# Interface changes in a nanobody designed against a Variovorax AraC family regulator

Target, an AraC family transcriptional regulator from Variovorax (possibly a single domain): MQGAYGDLLGRYFELPSVPALVMLPAPKTPFVATRITCQPDQLGMKQEIPPEDAFVVTLHLVGVGHHELWVRGRPSVVRGYVPGAISIVDLRDEVASYLGSPLDALHFYVPRALVDAVTDAAGLARVSGIACPPGLVDPVMGSLGAAVLALLDGPRRASSAASEHLAIAICAHLVHRFGNTAKADAATSPTVRRLRRMH

Starting nanobody (VHH): QVQLQESGGGLVQAGGSLRLSCAASERISSFFFTGWYRQAPGKEREFVATITRSGGTYYADSVKGRFTISRDNAKNTVYLQMNSLKPEDTAVYYCAALRPGRREPYEYWGQGTQVTVSS

Computed backbone of the complex, before any changes:
Amino acid sequence: MQGAYGDLLGRYFELPSVPALVMLPAPKTPFVATRITCQPDQLGMKQEIPPEDAFVVTLHLVGVGHHELWVRGRPSVVRGYVPGAISIVDLRDEVASYLGSPLDALHFYVPRALVDAVTDAAGLARVSGIACPPGLVDPVMGSLGAAVLALLDGPRRASSAASEHLAIAICAHLVHRFGNTAKADAATSPTVRRLRRMH
Amino acid sequence: QVQLQESGGGLVQAGGSLRLSCAASERISSFFFTGWYRQAPGKEREFVATITRSGGTYYADSVKGRFTISRDNAKNTVYLQMNSLKPEDTAVYYCAALRPGRREPYEYWGQGTQVTVSS
Repeated sequence: MQGAYGDLLGRYFELPSVPALVMLPAPKTPFVATRITCQPDQLGMKQEIPPEDAFVVTLHLVGVGHHELWVRGRPSVVRGYVPGAISIVDLRDEVASYLGSPLDALHFYVPRALVDAVTDAAGLARVSGIACPPGLVDPVMGSLGAAVLALLDGPRRASSAASEHLAIAICAHLVHRFGNTAKADAATSPTVRRLRRMH
Repeated sequence: QVQLQESGGGLVQAGGSLRLSCAASERISSFFFTGWYRQAPGKEREFVATITRSGGTYYADSVKGRFTISRDNAKNTVYLQMNSLKPEDTAVYYCAALRPGRREPYEYWGQGTQVTVSS
């Protein structure tokens, strides 16, 4: 069953078709970049995204004037983002977006299985999830996203070995930078190591 | 033209229970979220509980374990069962619903029902 990427993600934003780059860095675990562009006449309250075991990482290509992210029925105001700002949404939560201003962003669909495969291959403990302060500017994600955007704008649609390695690099970066090493801050085991264990 | 009508508010002693109802003029299943918010005098409106289209339920920490949200799609009604009420629960309770759409309004609010918890 297709996840929240490509034209299905476009439908949640009420767009008929959208550019997407599908990458398969591991068997049956697609990593997909989808560009969502909403013009001033395409604003409003968008469809909710059905729950699934994946994350969406959004890299904003233009600034955000006023959006709202509704998570489990609670709104969070999103404003004042600059280009390069990111957000991470856990799709196990029920989420929907209100767009009060235009949007142009890359949305990275990151299956939980891919996060697990990356940590397993690195010999690291699995993380409970990935999260960041909303609107954080992460220069590494900005640079990796620019590479993905260049590939998305190219004539090729199918993934390549290079694009699949880029997907792995992005996922590894997300886990390293934004992995939740402790699911509950106060309940975090003091013996739970960060992802820095190398052997 | 969605209309939401709350009922079931009133005066109750601390430790008591009330059940609020929110009747919708359209199918409840057409909304992303239907839920309850409350506003005490001099305070900002705050989230209480929500039920999502998929049936997931979510609560503010201050009411978790005491309040239960539910819905009856056949009756187009959402309920808030409030048990172990405290004076701090005194507020006007509003039903709210969100519907996806290209145009406003996307948020619908009822008129509110007063809940007063006496000590």

The site combined target strand residues, including W70, A96 and Y98, with loops bearing M45, E48, R72 and E94, so that nonpolar surfaces lay among charged groups. Binder CDR1 and CDR3 shared W70, while CDR2 made polar contacts with both glutamates. Numbering is sequential along each chain and follows no antibody scheme.

All structures were computed, and binding outcomes came from a prediction model's assessment of each interface rather than from measurement. Each design was made from, and compared with, the best one so far, called the template.

## 1. L98Y and G101I

The L98Y/G101I variant was predicted to reduce affinity greatly. In the template's CDR3, L98 rested against target W70, and G101 formed a main-chain hydrogen bond with target M45. The variant could not be placed reliably, and either larger side chain may have crowded the interface.

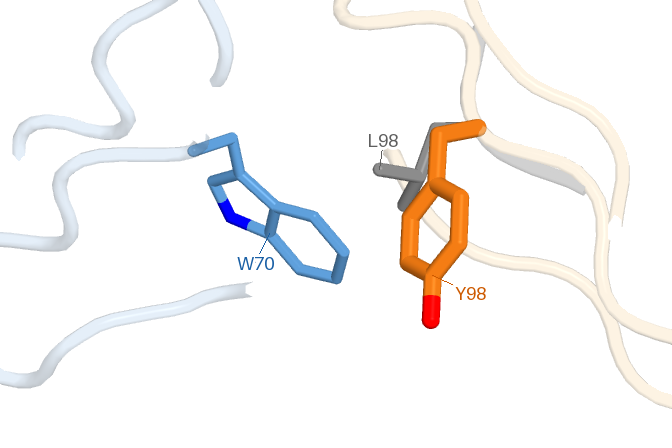
L98Y near target W70, overlaid on the template's pose, with the old side chain gray, the new one orange and the target blue. Throughout, dashed lines are the polar contacts of just the one model drawn; only those that persist from model to model count as bonds in the text.

## 2. F32Y and T50W

With F32Y and T50W installed, the nanobody was expected to be a far inferior binder. Binder F32 had lain against target E48 and A96, while binder T50 only grazed target R72. No dependable binding mode emerged, perhaps because the added hydroxyl or the bulky indole lacked room.

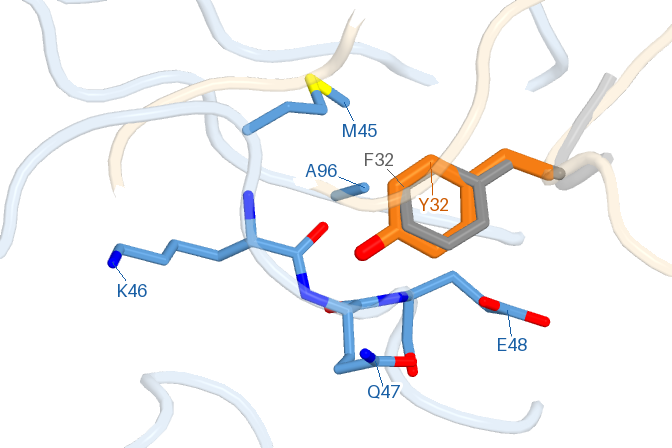
F32Y overlaid on the template's pose, near target E48 and A96.

## 3. R53E and E104R

The predicted effect of R53E with E104R on binding was strongly unfavorable. Binder R53 had formed a salt bridge with target E48, whereas binder E104 scarcely reached target Y98. Repulsion between the new glutamate and target E48 was plausible, but both charges were reversed together and the resulting pose was uncertain.

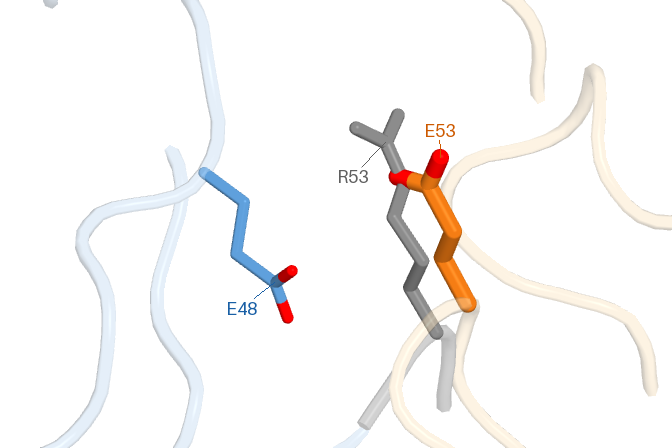
R53E beside target E48.

## 4. L98F and Y106V

Against the template, L98F with Y106V gave weaker predicted binding. Binder L98 had contacted target W70, and binder Y106 had covered target M45 and Y98. The complex was not confidently modelled. Valine probably could not span the same surface as tyrosine, and phenylalanine may have fitted poorly in place of leucine.

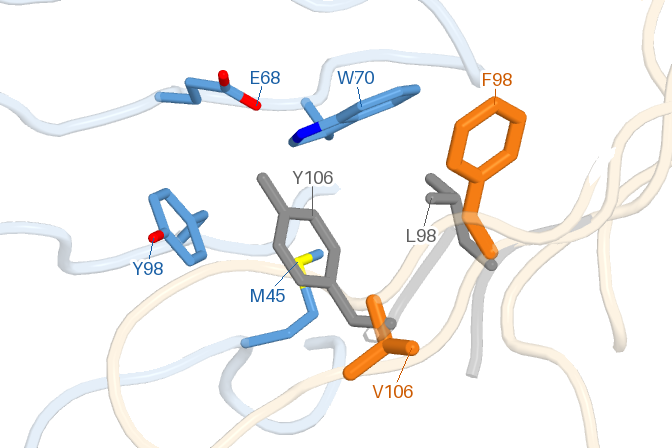
Y106V and L98F overlaid on the template's pose, with target M45, E68, W70 and Y98.

## 5. G56R and E107F

Together, G56R and E107F were computed to lower affinity. Binder G56 had been in marginal contact with target E94, and binder E107 had leaned on target W70. Both changes added bulk, but without a reliable pose this design alone could not separate their effects.

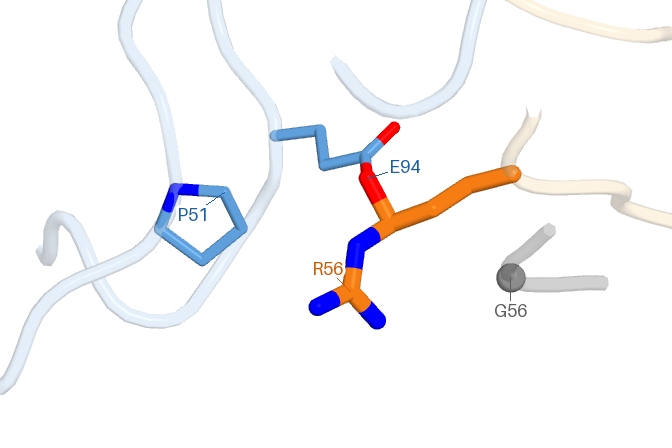
G56R with target P51 and E94.

## 6. L98W

Carrying L98W alone, the nanobody was predicted to be an inferior binder. The leucine's contact with target W70 gave way to an uncertain arrangement. Alongside the paired tyrosine and phenylalanine changes, this suggested that binder position 98 had too little room for an aromatic ring.

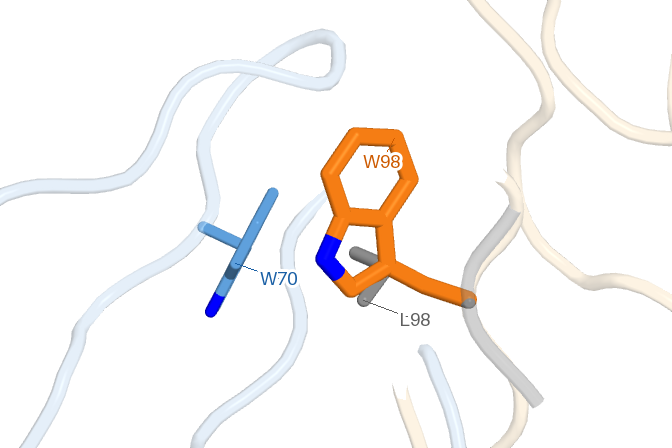
L98W overlaid on the template's pose beside target W70.

## 7. P100L

P100L was evaluated for its effect on binding, and the prediction was unfavorable. Binder P100 had sat against target Q47, and the leucine variant found no convincing placement. Because proline restricts the backbone, its loss may have loosened CDR3 next to the hydrogen bond made by binder G101.

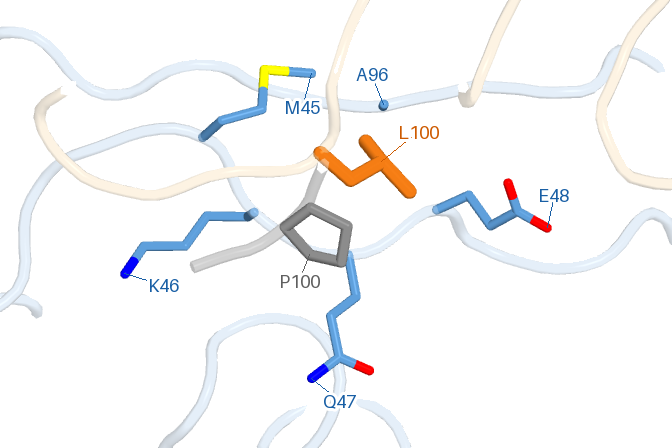
P100L with target M45, K46, Q47, E48 and A96.

## 8. G56R

G56R alone was about equivalent to the template in predicted binding and was not retained. Where glycine had only brushed target E94, arginine lay against target P51 and E94 and hydrogen-bonded to the backbone of target R92. These extra contacts brought no evident benefit. The result also pointed to E107F, alone or in combination, as the liability in design 5.

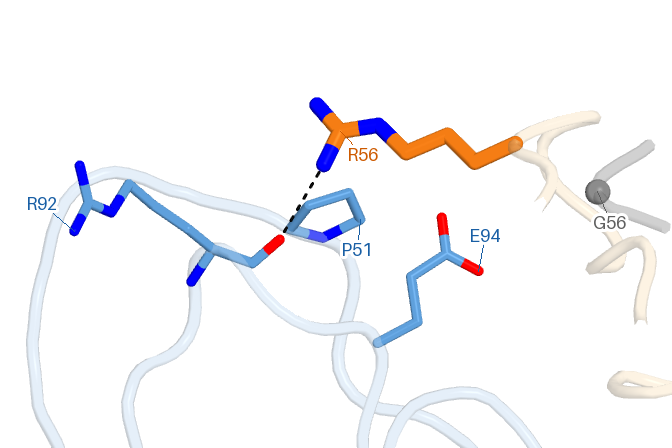
G56R with target P51, R92 and E94.

## 9. E104T and E107L

The E104T/E107L variant was predicted to enhance affinity and became the template. Binder T104 made no persistent contact, giving up the glutamate's slight touch on target Y98, while binder L107 kept the contact with target W70. Elsewhere, binder Y106 gained a hydrogen bond to target E68 and contact with target W70, and binder Y58 settled against target E94.

Leucine plausibly suited the indole better than a carboxylate did, and removing two negative charges may have helped at a glutamate-rich site. Neither change was tested alone.

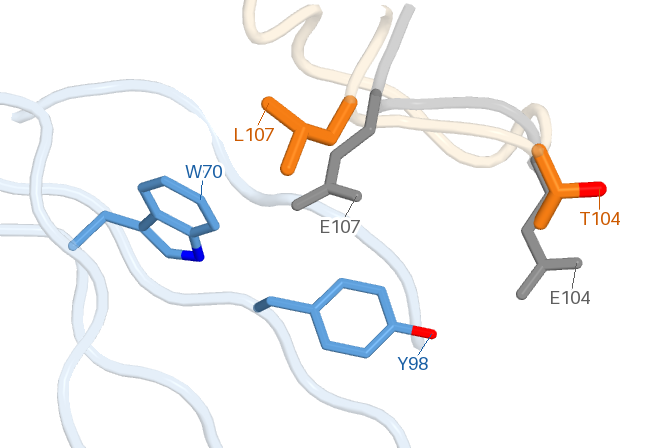
E107L and E104T with target W70 and Y98.

## 10. Y58L and G101L

With Y58L and G101L installed, a much poorer binder was expected. Binder Y58 had contacted target R72 and E94, hydrogen-bonding to the latter, which a leucine side chain cannot do. Replacing binder G101 may also have disturbed its backbone pairing with target M45, although the variant's pose was too uncertain to tell.

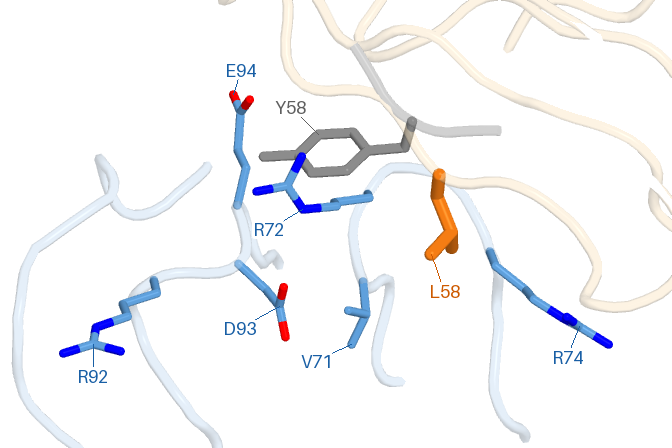
Y58L among target residues including R72 and E94.

## 11. T52K and G101H

For T52K with G101H, the computed effect on binding was strongly unfavorable. Binder T52 had touched and hydrogen-bonded to target E94, and binder G101 had paired with target M45. No reliable complex was obtained. Lysine offered a complementary charge but may have been too long, and the loss of glycine could equally have been responsible.

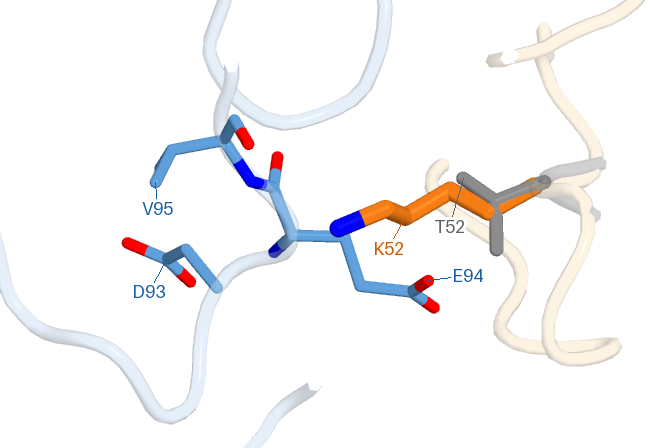
T52K overlaid on the template's pose, with target D93, E94 and V95.

## 12. F33L and L107D

Relative to the template, F33L with L107D gave far weaker predicted binding. Binder F33 and L107 had both met target W70, with the phenylalanine also reaching target G73. The variant had no well-defined pose. Removing a ring and introducing a carboxylate probably eroded the nonpolar cover around the tryptophan.

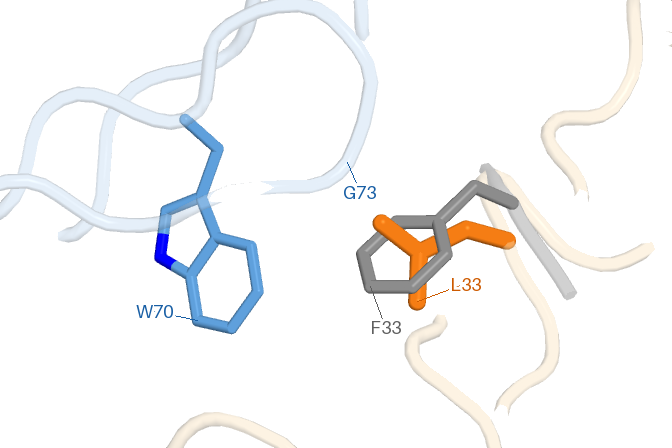
F33L with target W70 and G73.

## 13. S54N and Y58H

The S54N/Y58H variant was modelled as sharply reducing affinity. The hydroxyl-bearing binder residues S54 and Y58 had each hydrogen-bonded to target E94. Asparagine and histidine can also donate hydrogen bonds, but no trustworthy pose resulted, suggesting that reach and geometry mattered as well as polarity.

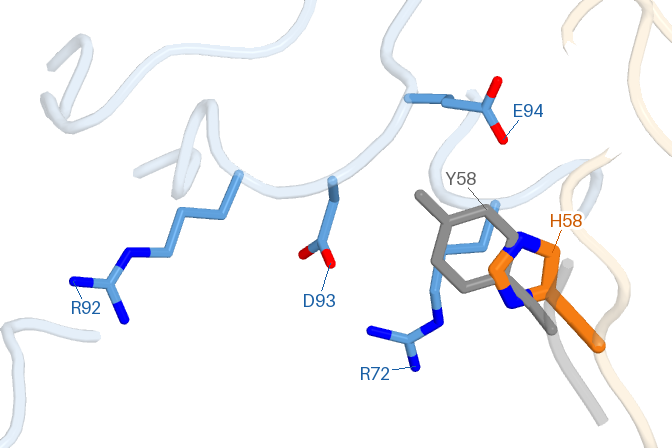
Y58H with target R72, R92, D93 and E94.

## 14. L98W and Y106M

Bearing L98W and Y106M, the nanobody was predicted to be a far inferior binder. In this template, both original residues touched target M45 and W70, and binder Y106 also met target Y98 and hydrogen-bonded to target E68. The variant could not be confidently positioned. It combined an already unfavorable tryptophan with a methionine that lacked the tyrosine's ring and hydroxyl.

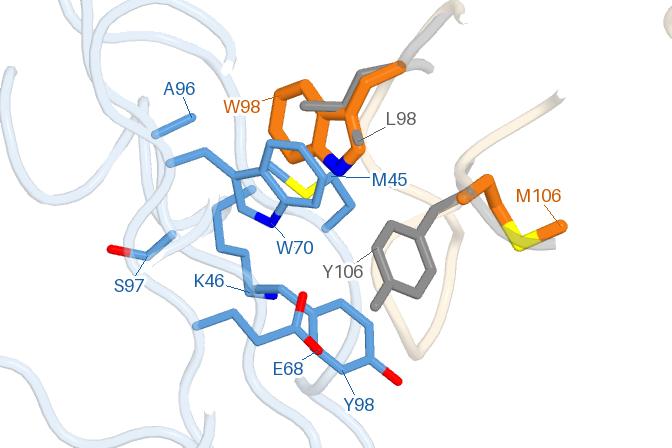
L98W and Y106M overlaid on the template's pose, near target M45, E68, W70 and Y98.

## 15. F32Y and L107F

The binding prediction for F32Y with L107F was strongly unfavorable. Binder F32 had nestled among target E48, E94, V95 and A96, and binder L107 against target W70. The new arrangement was unresolved. Both replacement residues had appeared in earlier unfavorable pairs, consistent with limited room, though neither was isolated.

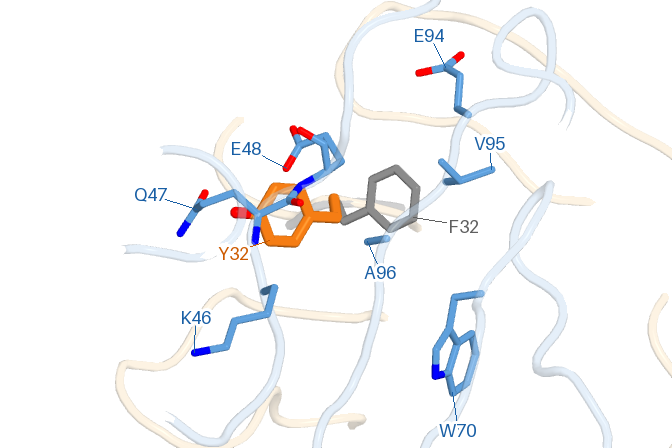
F32Y overlaid on the template's pose, near target E48, E94, V95 and A96.

## 16. T34M

Compared with the template, T34M gave stronger predicted binding and was carried forward. Neither threonine nor methionine at this CDR1 position made lasting contact with the target, and binder R53 lost its close packing with target E48. The contacts did not explain the gain, although an effect on the nanobody's own structure was possible.

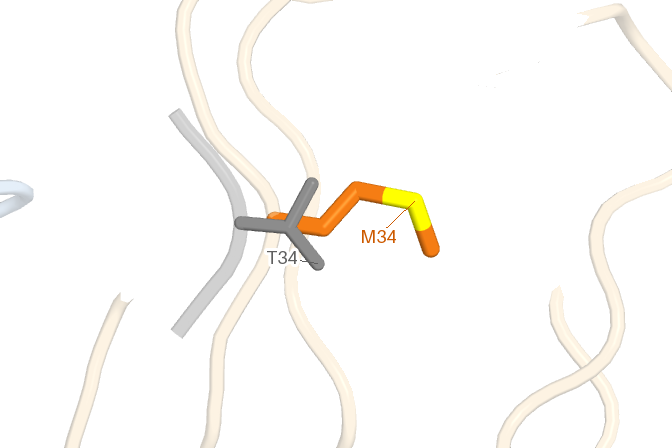
T34M, with no target residue near enough to be drawn.

## 17. F32N and L98V

The F32N/L98V variant was predicted to raise affinity, and both changes were kept. Binder N32 exchanged the phenylalanine's contacts with target E48, E94, V95 and A96 for hydrogen bonds to target E48 and the backbone of target K46. Binder V98, like leucine, touched target M45 and W70.

Binder F33 additionally reached target E48 and A96, binder R53 regained its packing with target E48, and binder P100 lost contact with target Q47. The smaller side chains may have let their neighbors settle closer, but their separate contributions were unknown.

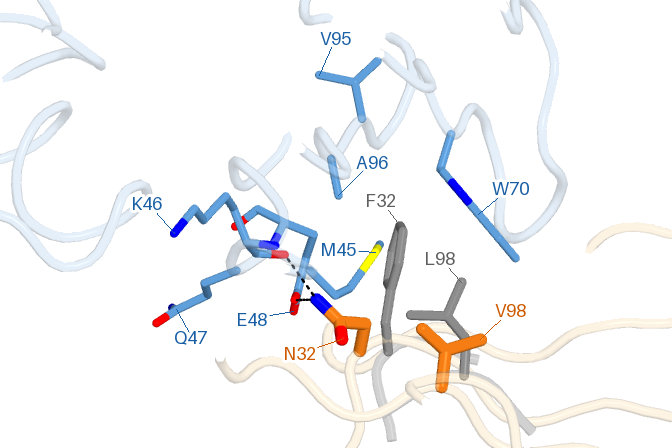
F32N and L98V near target M45, K46, E48, W70 and A96.

## The final design and what the target favored

Design 17 was the best overall: QVQLQESGGGLVQAGGSLRLSCAASERISSFNFMGWYRQAPGKEREFVATITRSGGTYYADSVKGRFTISRDNAKNTVYLQMNSLKPEDTAVYYCAAVRPGRRTPYLYWGQGTQVTVSS

It carried F32N, T34M, L98V, E104T and E107L, and was predicted to bind far better than the starting nanobody, with a confidently modelled interface.

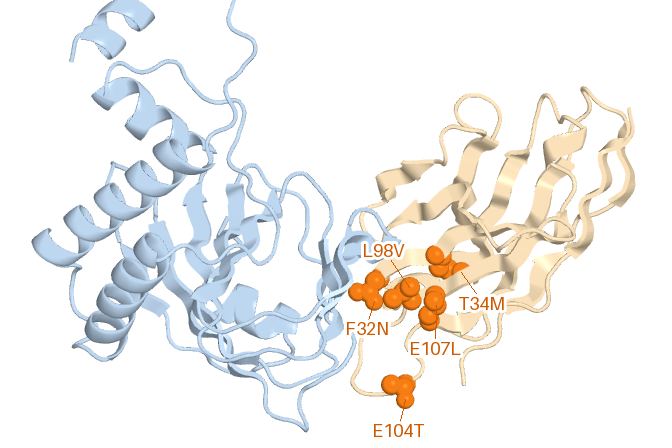
The final complex, with the target pale blue, the binder pale orange and side chains that differ from the start as orange spheres.

The predictions favored closely fitted nonpolar cover over target W70 and M45. On the binder, this meant aromatic F33 and Y106, the latter also hydrogen-bonding to target E68, and a modest aliphatic residue at 98. Leucine at binder position 107 was favored together with threonine at 104, as was methionine at 34, although none of these was among the final design's main contacts.

The target's acidic residues were best met by well-placed polar groups. Binder N32 and R53 engaged target E48, while binder T52, S54 and Y58 hydrogen-bonded to target E94. Binder G101 kept its backbone bond to target M45. Two positions that were never varied completed the interface: binder F47 lay against target R74, and binder R102 formed a salt bridge with target E14 while contacting target D41 and Q42.

The clearest binder changes to avoid, according to the predictions, were L98W and P100L, each unfavorable alone. Paired changes argued less directly against other aromatics at 98, tyrosine at 32, phenylalanine or aspartate at 107, bulk at 50 or 101, charge reversal at 53, and replacing F33, Y106 or the CDR2 hydroxyl groups around target E94.